# Shaping a nanobody against the protease Prp

The target, ribosomal-processing cysteine protease Prp from Lactobacillaceae: MIQANFYRDEQGYISHFRITGHADSGVYGHDIVCAAVSATAIGTVNSLQTLAGLKPKIAADQQNGGLLDVNINLDTNNDKRLISQVLLENLYGTLKSIETNYGDYISLNNDSQQEKIRG

The starting binder, a 125-residue nanobody: QVQLVESGGGSVQAGGSLRLSCAASGSTSSVTMFGWFRQAPGKEREGVAALAPSTGRQYYADSVKGRFTVSLDNAKNTVYLQMNSLKPEDTALYYCAAFRVRFGFGGTPSLKIYWGQGTQVTVSA

A model of the two together, with the target as the first chain:
Amino acid sequence: MIQANFYRDEQGYISHFRITGHADSGVYGHDIVCAAVSATAIGTVNSLQTLAGLKPKIAADQQNGGLLDVNINLDTNNDKRLISQVLLENLYGTLKSIETNYGDYISLNNDSQQEKIRG
Amino acid sequence: QVQLVESGGGSVQAGGSLRLSCAASGSTSSVTMFGWFRQAPGKEREGVAALAPSTGRQYYADSVKGRFTVSLDNAKNTVYLQMNSLKPEDTALYYCAAFRVRFGFGGTPSLKIYWGQGTQVTVSA
């Protein structure tokens, strides 16, 4: 099962995400979801550099089912920080859509348990 | 393909409140983030508040946190900025923006930003 975790700083900005279990397993439904998650996550990491002008810290490892760990330094100007959040909210929303349709293969978590629901 | 029309600007005394509206039309289902920006005379445009439609997440500049609230009415495709405890330094032309992210084949997304025409907010001492 793919695990996707998003972490927010004290100001509510997404500063870190971690994806595990996205390495191919030979199970057809799982491999399709792995491809979708990997393409989306890699595209987002690239866009943090090309569109937001940031240099995220990336750790990637294909052993033990796959690991992608991305830390974003948000000590930057307000506009670059906002663009980074547009891209990261897009990643989260895309993965949420995948989870809705393929919930047997992906579990999406954010630090929403530390977050108050507001109307 | 996204059109934004702001309204609700005007003049108010310090300590007062205003609510800005941004009516969105066109391909709004593809919008990743709505944002409010402002530009005071002689200053660069700055982000004020933003809301992600898919999650309801709200983002605020430090200068307005606790005083301004961004919200979205999905049924009307309208984004609001509730501005309370207004100060003279909040005087600016306020713009609504819509951010759309698309992934192309090859993994590099493109970002398109749609802007409204702006609505003036003036806060007198």
């Amino acid at each position: 099962m793919i695990q996707a975790n998003f972490y927010r700083d004290e100001q509510g900005y997404i500063s870190h995400f971690r994806i595990t279990g996205h390495a191919d397993s030979g199970v057809y439904g799982h491999d399709i979801v792995c491809a979708a998650v990997s393409a989306t996550a890699i595209g987002t990491v690239n866009s943090l550099q090309t569109l937001a002008g940031l240099k995220p810290k990336i750790a990637a490892d294909q052993q033990n089912g796959g690991l992608l760990d991305v830390n974003i330094n948000l000590d930057t100007n307000n506009d670059k920080r906002l663009i980074s959040q547009v891209l990261l909210e897009n990643l989260y929303g895309t993965l949420k859509s995948i989870e809705t349709n393929y919930g047997d293969y992906i579990s999406l978590n954010n630090d929403s348990q530390q977050e108050k629901i507001r109307g | 393909q996204v059109q934004l029309v702001e309204s609700g600007g005007g003049s108010v005394q310090a300590g007062g409140s205003l609510r800005l509206s941004c009516a969105a039309s066109g391909s709004t289902s593809s919008v990743t983030m709505f944002g409010w920006f402002r530009q005071a005379p002689g200053k660069e445009r700055e982000g004020v508040a933003a809301l992600a439609p898919s999650t309801g997440r709200q983002y605020y500049a430090d200068s307005v946190k606790g005083r301004f609230t961004v919200s979205l009415d999905n049924a009307k495709n309208t984004v609001y900025l509730q501005m309370n405890s207004l100060k003279p330094e909040d005087t600016a032309l306020y713009y609504c923006a819509a951010f759309r992210v698309r992934f192309g084949f090859g993994g590099t997304p493109s970002l398109k930003i749609y802007w409204g025409q702006g609505t003036q907010v003036t806060v007198s001492a």

The site on Prp is mostly helical. One stretch runs from Ala39 to Leu51, and another presents hydrophobic Leu82, Ile83, Val86 and Leu87, followed by Glu89, Asn90, Tyr92 and Lys96. Arg8, on a strand, and a loop carrying Gly12 and Tyr13 also contribute.

Numbering is sequential along each chain and follows no antibody scheme. All structures and binding effects here, however plausible, are computed rather than measured. Each variant is made from and compared with the running best, initially the starting binder.

## 1. G107P and K112S

Would ordering G107P with K112S give me a better binder than I have now?

Prediction: No, an equivalent binder. In the binder's CDR3 loop, position 107 only grazes target Gly43, whether as glycine or proline. Neither lysine nor serine at 112 keeps a lasting contact, so there seems little to gain or lose. Binder Gly47 adds a backbone hydrogen bond to target Asp79, but the substitutions are not kept.

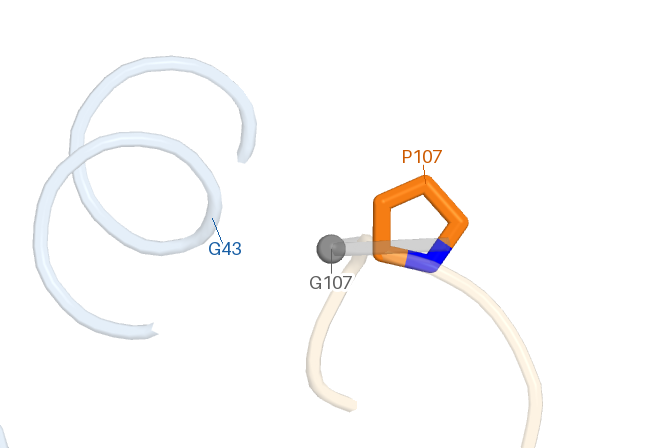
G107P beside target Gly43, with the old residue gray, the new one orange and the target blue. The close-ups each come from a single predicted structure, whose polar contacts are dashed; the text goes by what most predictions agree on, which may be fewer bonds.

## 2. F99E and L111M

Do F99E and L111M render the binder less effective at binding the target?

Prediction: Yes, far less effective. In the running best, CDR3 residue Phe99 rests against target Ile83 and Val86, and binder Leu111 also meets Ile83. The variant cannot be placed reliably and is dropped. A charged glutamate probably suits this greasy patch poorly, though the methionine may share the blame.

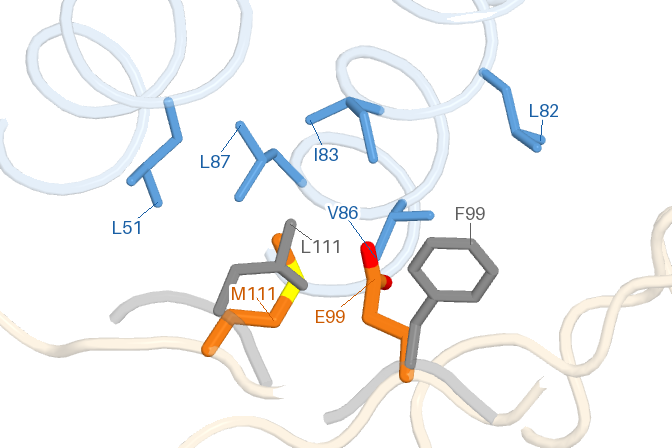
F99E and L111M laid onto the earlier pose, near target Ile83 and Val86.

## 3. S110A

Does S110A hurt the binder's binding?

Prediction: No, binding is essentially unchanged. CDR3 residue Ser110 merely brushes target Leu51, and alanine makes no persistent contact, suggesting that the hydroxyl contributes little. The backbone hydrogen bond from binder Gly47 to target Asp79 appears here too. Ser110 stays.

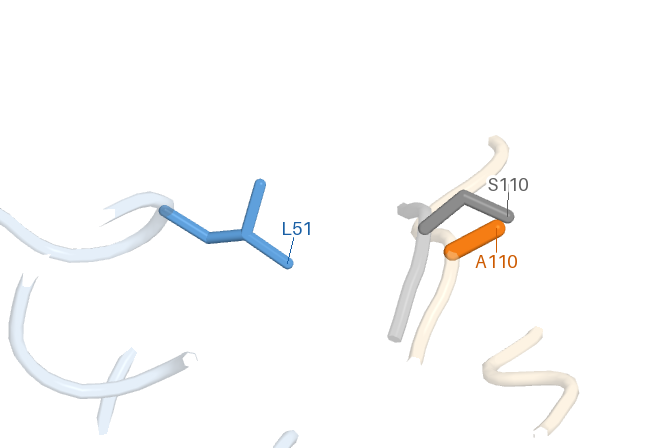
S110A beside target Leu51.

## 4. R57W

Would ordering R57W give me a better binder?

Prediction: No, a far worse one. In CDR2, Arg57 lies against target Arg8, Glu89 and Glu115, forming a salt bridge with Glu115 while sitting close to the like charge of Arg8. Tryptophan yields no dependable binding position, perhaps because its large, rigid ring fits this polar spot badly. It is discarded.

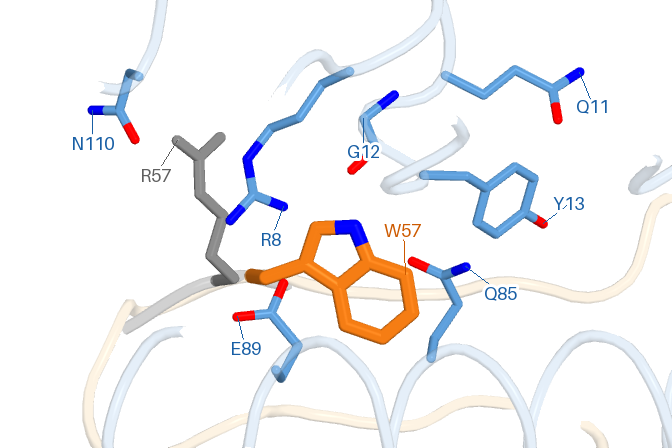
R57W with target Arg8, Gly12, Tyr13 and Glu89.

## 5. T32H and A52H

Do T32H and A52H make the binder less effective?

Prediction: Yes, much less effective. Thr32 in CDR1 touches target Val86, Glu89 and Asn90, while Ala52 in CDR2 sits against Glu89. The variant's placement is uncertain, and it is set aside. Two rings may crowd the helix where small side chains fit, but their effects cannot be separated.

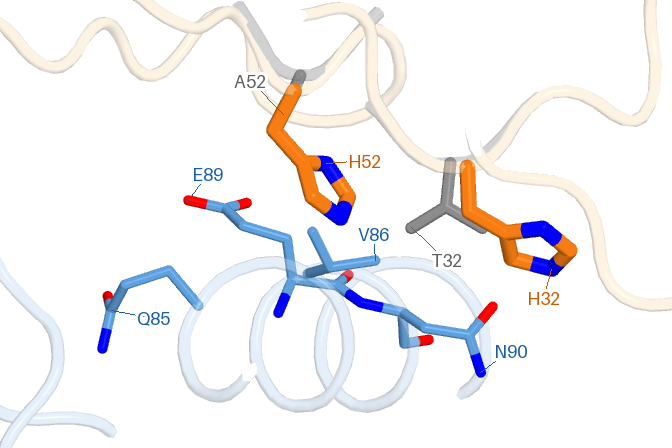
T32H and A52H laid onto the earlier pose, near target Val86, Glu89 and Asn90.

## 6. L111D

Does L111D hurt binding?

Prediction: Yes, it hurts binding greatly. Binder Leu111 makes a hydrophobic contact with target Ile83, and with aspartate no convincing complex emerges. This single substitution suggests that the position needs a nonpolar side chain, since a carboxylate is costly to remove from water without a polar partner. Leu111 stays.

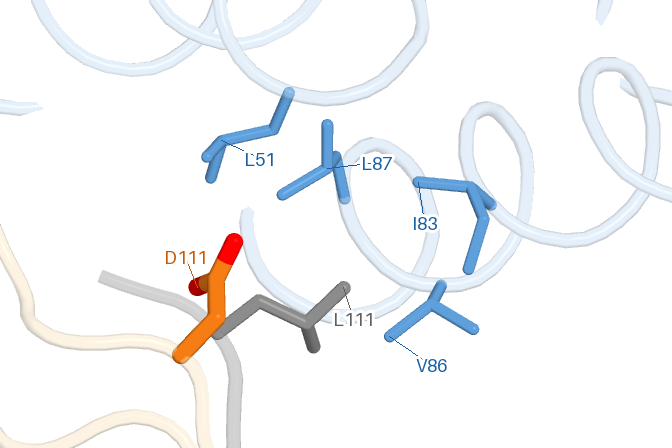
L111D laid onto the earlier pose, near target Leu51, Ile83, Val86 and Leu87.

## 7. S54A and T55S

Would ordering S54A with T55S give me a better binder than I have now?

Prediction: Yes, a far better binder. In CDR2, Ser54 only skims target Glu89 and Gly93, whereas Ala54 makes a backbone hydrogen bond to target Lys96. Binder Ser55 preserves threonine's hydrogen bond to Glu89 and its contact with target Tyr92. Elsewhere, binder Tyr60 loses its backbone hydrogen bond to target Tyr13, and binder Phe99 loses contact with target Ile83.

Trimming the side chains may let the loop settle better against the helix, though neither substitution can be credited alone. Both enter the running best.

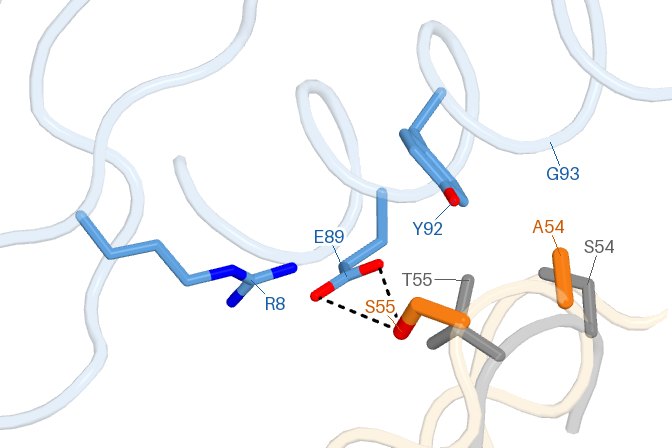
S54A and T55S with target Arg8, Glu89, Tyr92 and Gly93.

## 8. F103H

Does F103H render the binder less effective?

Prediction: No, it is about equally effective. CDR3 residue Phe103 lies against target Gly43, while histidine gives up that contact and only grazes target Asn90. The phenyl ring's contact therefore seems dispensable. The running best is unchanged.

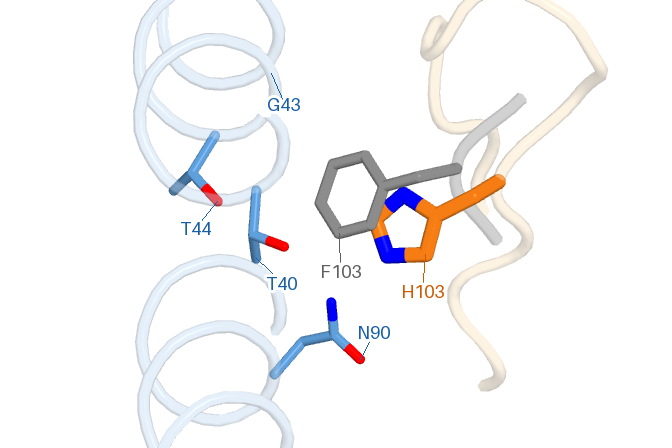
F103H with target Thr40, Gly43, Thr44 and Asn90.

## 9. A54E

Does A54E hurt the binder's binding?

Prediction: Yes, it hurts binding. Binder Glu54 leans on target Tyr92 but lacks alanine's backbone hydrogen bond to target Lys96, and no salt bridge replaces it. Binder Gly47 and Tyr60 gain backbone hydrogen bonds to target Asn78 and Tyr13, respectively, apparently without making up the loss. Ala54 stays.

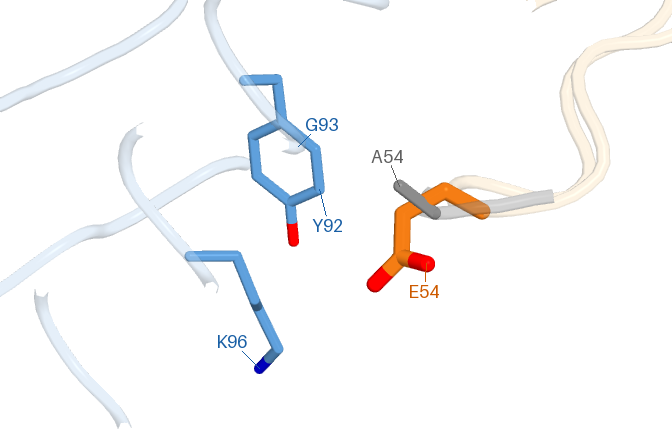
A54E with target Tyr92, Gly93 and Lys96.

## 10. Y59H

Would ordering Y59H give me a better binder?

Prediction: No, a much worse binder. Tyr59 in CDR2 hydrogen-bonds to target Arg8 and Glu89 while nestling against target Tyr13 and Gln85. The histidine variant finds no reliable position and is dropped. Its shorter side chain probably cannot reach both polar partners as tyrosine does.

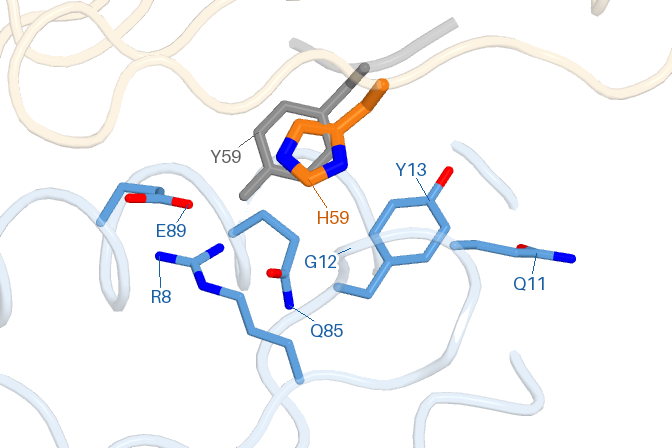
Y59H with target Arg8, Tyr13, Gln85 and Glu89.

## 11. A52N and Y59E

Do A52N and Y59E leave the binder less effective at binding the target?

Prediction: Yes, far less effective. Binder Ala52 and Tyr59 both touch target Glu89 in the running best, but the new complex is too uncertain to assign contacts. Glutamate removes the aromatic ring and may repel Glu89, while asparagine may crowd it. Either could be responsible, and neither is kept.

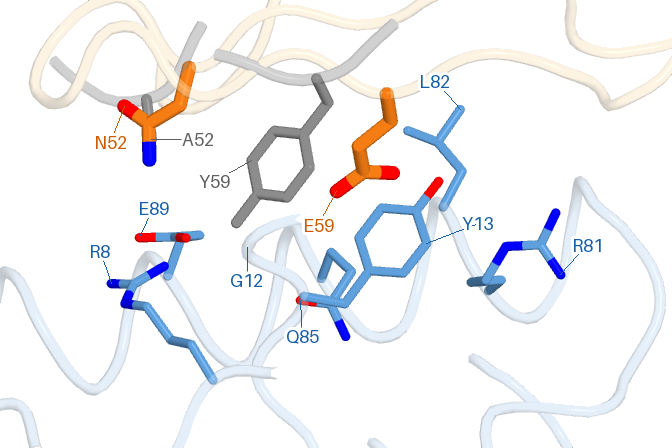
A52N and Y59E with target Arg8, Tyr13, Gln85 and Glu89.

## 12. F103T

Does F103T hurt binding?

Prediction: No, binding is about the same. Binder Thr103 maintains phenylalanine's contact with target Gly43, and binder Phe105 gains one with target Ala39. Position 103 again appears tolerant, here accepting a small polar residue. The substitution is not carried forward.

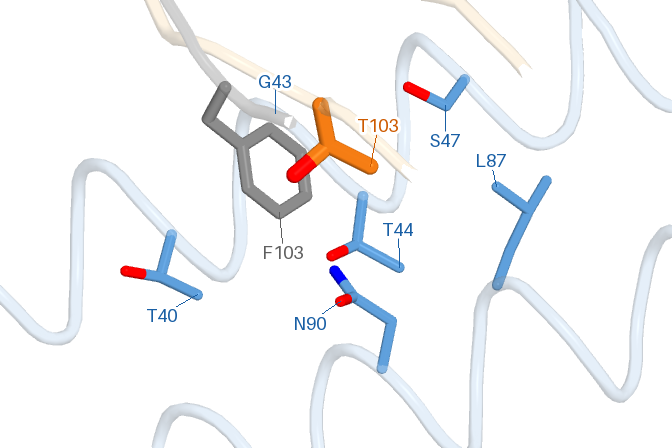
F103T with target Thr40, Gly43 and Thr44.

## 13. A54R

Would ordering A54R improve on the binder I have now?

Prediction: No, it gives a worse binder. Binder Arg54 touches target Gly93, but the backbone hydrogen bond to target Lys96 disappears. Long side chains of both charges now lose this bond, suggesting that size matters more here than the sign of the charge. Ala54 stays.

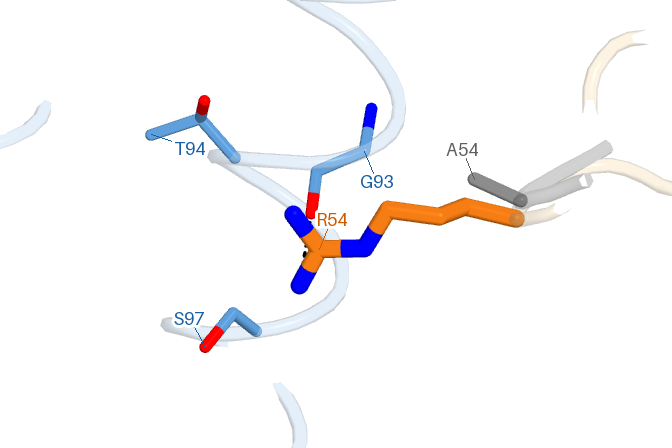
A54R with target Gly93, Thr94 and Ser97.

## 14. R57T

Does R57T render the binder less effective?

Prediction: No, more effective. In the running best, binder Arg57 lies against target Arg8, bringing two positive charges together, and no longer has its original salt bridge. Thr57 instead hydrogen-bonds to Arg8 and touches both it and target Gly12. Binder Ser55 also gains a hydrogen bond to Arg8, and binder Tyr59 reaches Gly12.

Exchanging repulsion for a compact, neutral hydrogen-bonding partner probably explains the gain. R57T joins the running best.

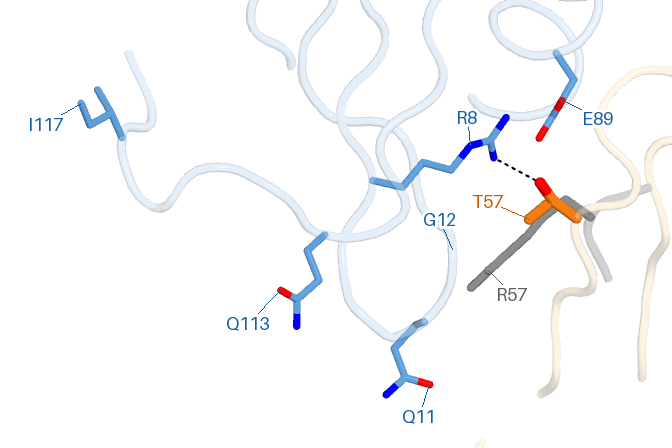
R57T with target Arg8, Gln11, Gly12 and Glu89.

## 15. T32V and F103L

Do T32V and F103L hurt the binder's binding?

Prediction: No, they help. Binder Val32 keeps threonine's contacts with target Val86, Glu89 and Asn90, although it loses the hydrogen bond to Asn90 present in the running best. Binder Leu103 retains the contact with target Gly43 and adds target Thr40, while binder Leu111 gains target Val86.

Improved nonpolar packing may outweigh the lost bond, but neither substitution is tested alone. Both are carried forward.

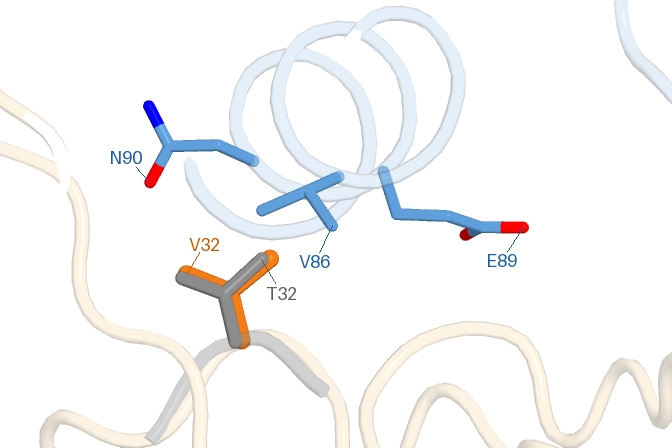
T32V with target Val86, Glu89 and Asn90.

## 16. Y59S

Would ordering Y59S give me a better binder than I have now?

Prediction: No, a far worse binder. Binder Tyr59 hydrogen-bonds to target Arg8 and Glu89 and fits against target Gly12, Tyr13, Gln85 and Glu89. Serine makes only glancing contact with target Gln11 and Tyr13. A hydroxyl seems insufficient without the ring that positions it and fills the space. Tyr59 stays.

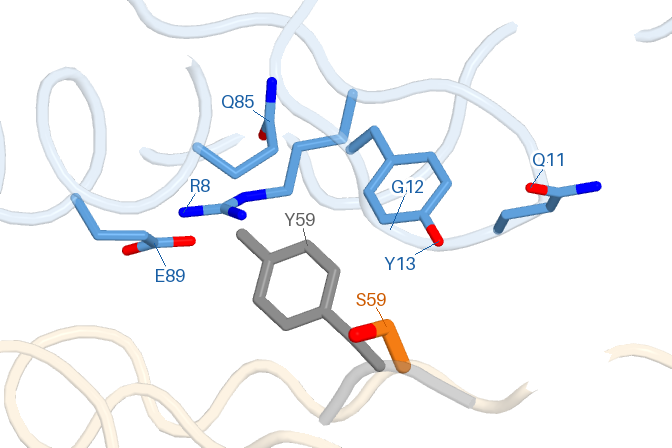
Y59S with target Arg8, Gln11, Tyr13 and Glu89.

## What Prp wants from a binder

The overall best design carries T32V, S54A, T55S, R57T and F103L. It is predicted to bind far better than the start, with a confidently modelled interface.

Its sequence: QVQLVESGGGSVQAGGSLRLSCAASGSTSSVVMFGWFRQAPGKEREGVAALAPASGTQYYADSVKGRFTVSLDNAKNTVYLQMNSLKPEDTALYYCAAFRVRLGFGGTPSLKIYWGQGTQVTVSA

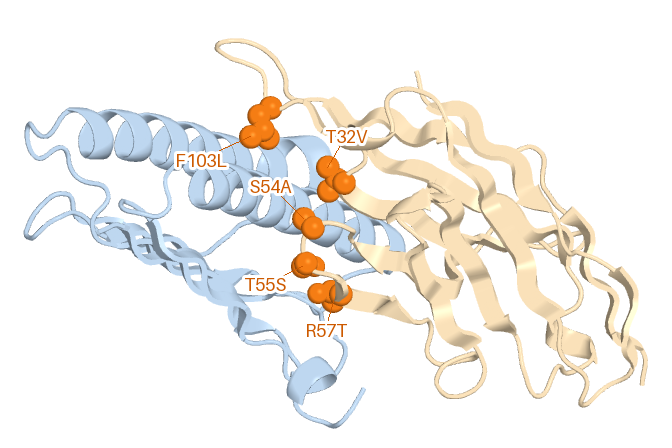
The final complex, with the target pale blue, the binder pale orange and the substituted side chains as orange spheres.

The predictions favor tyrosine at binder position 59, linking target Arg8 and Glu89. Elsewhere in CDR2 they favor small residues: alanine at 52 and 54, and the neutral hydrogen-bonding side chains of Ser55 and Thr57.

Along the target helix bearing Leu82, Ile83, Val86 and Leu87, the favored design presents nonpolar Val32, Met33, Phe37, Phe99, Val101 and Leu111, although only Leu111 is tested alone. Binder position 103 is more forgiving, and the substitutions tried at 107, 110 and 112 matter little.

The predictions argue against replacing binder Tyr59, placing acidic residues on the target's hydrophobic patch, putting a positive charge beside target Arg8, or adding bulk at binder positions 54 and 57, or at 32 and 52 together.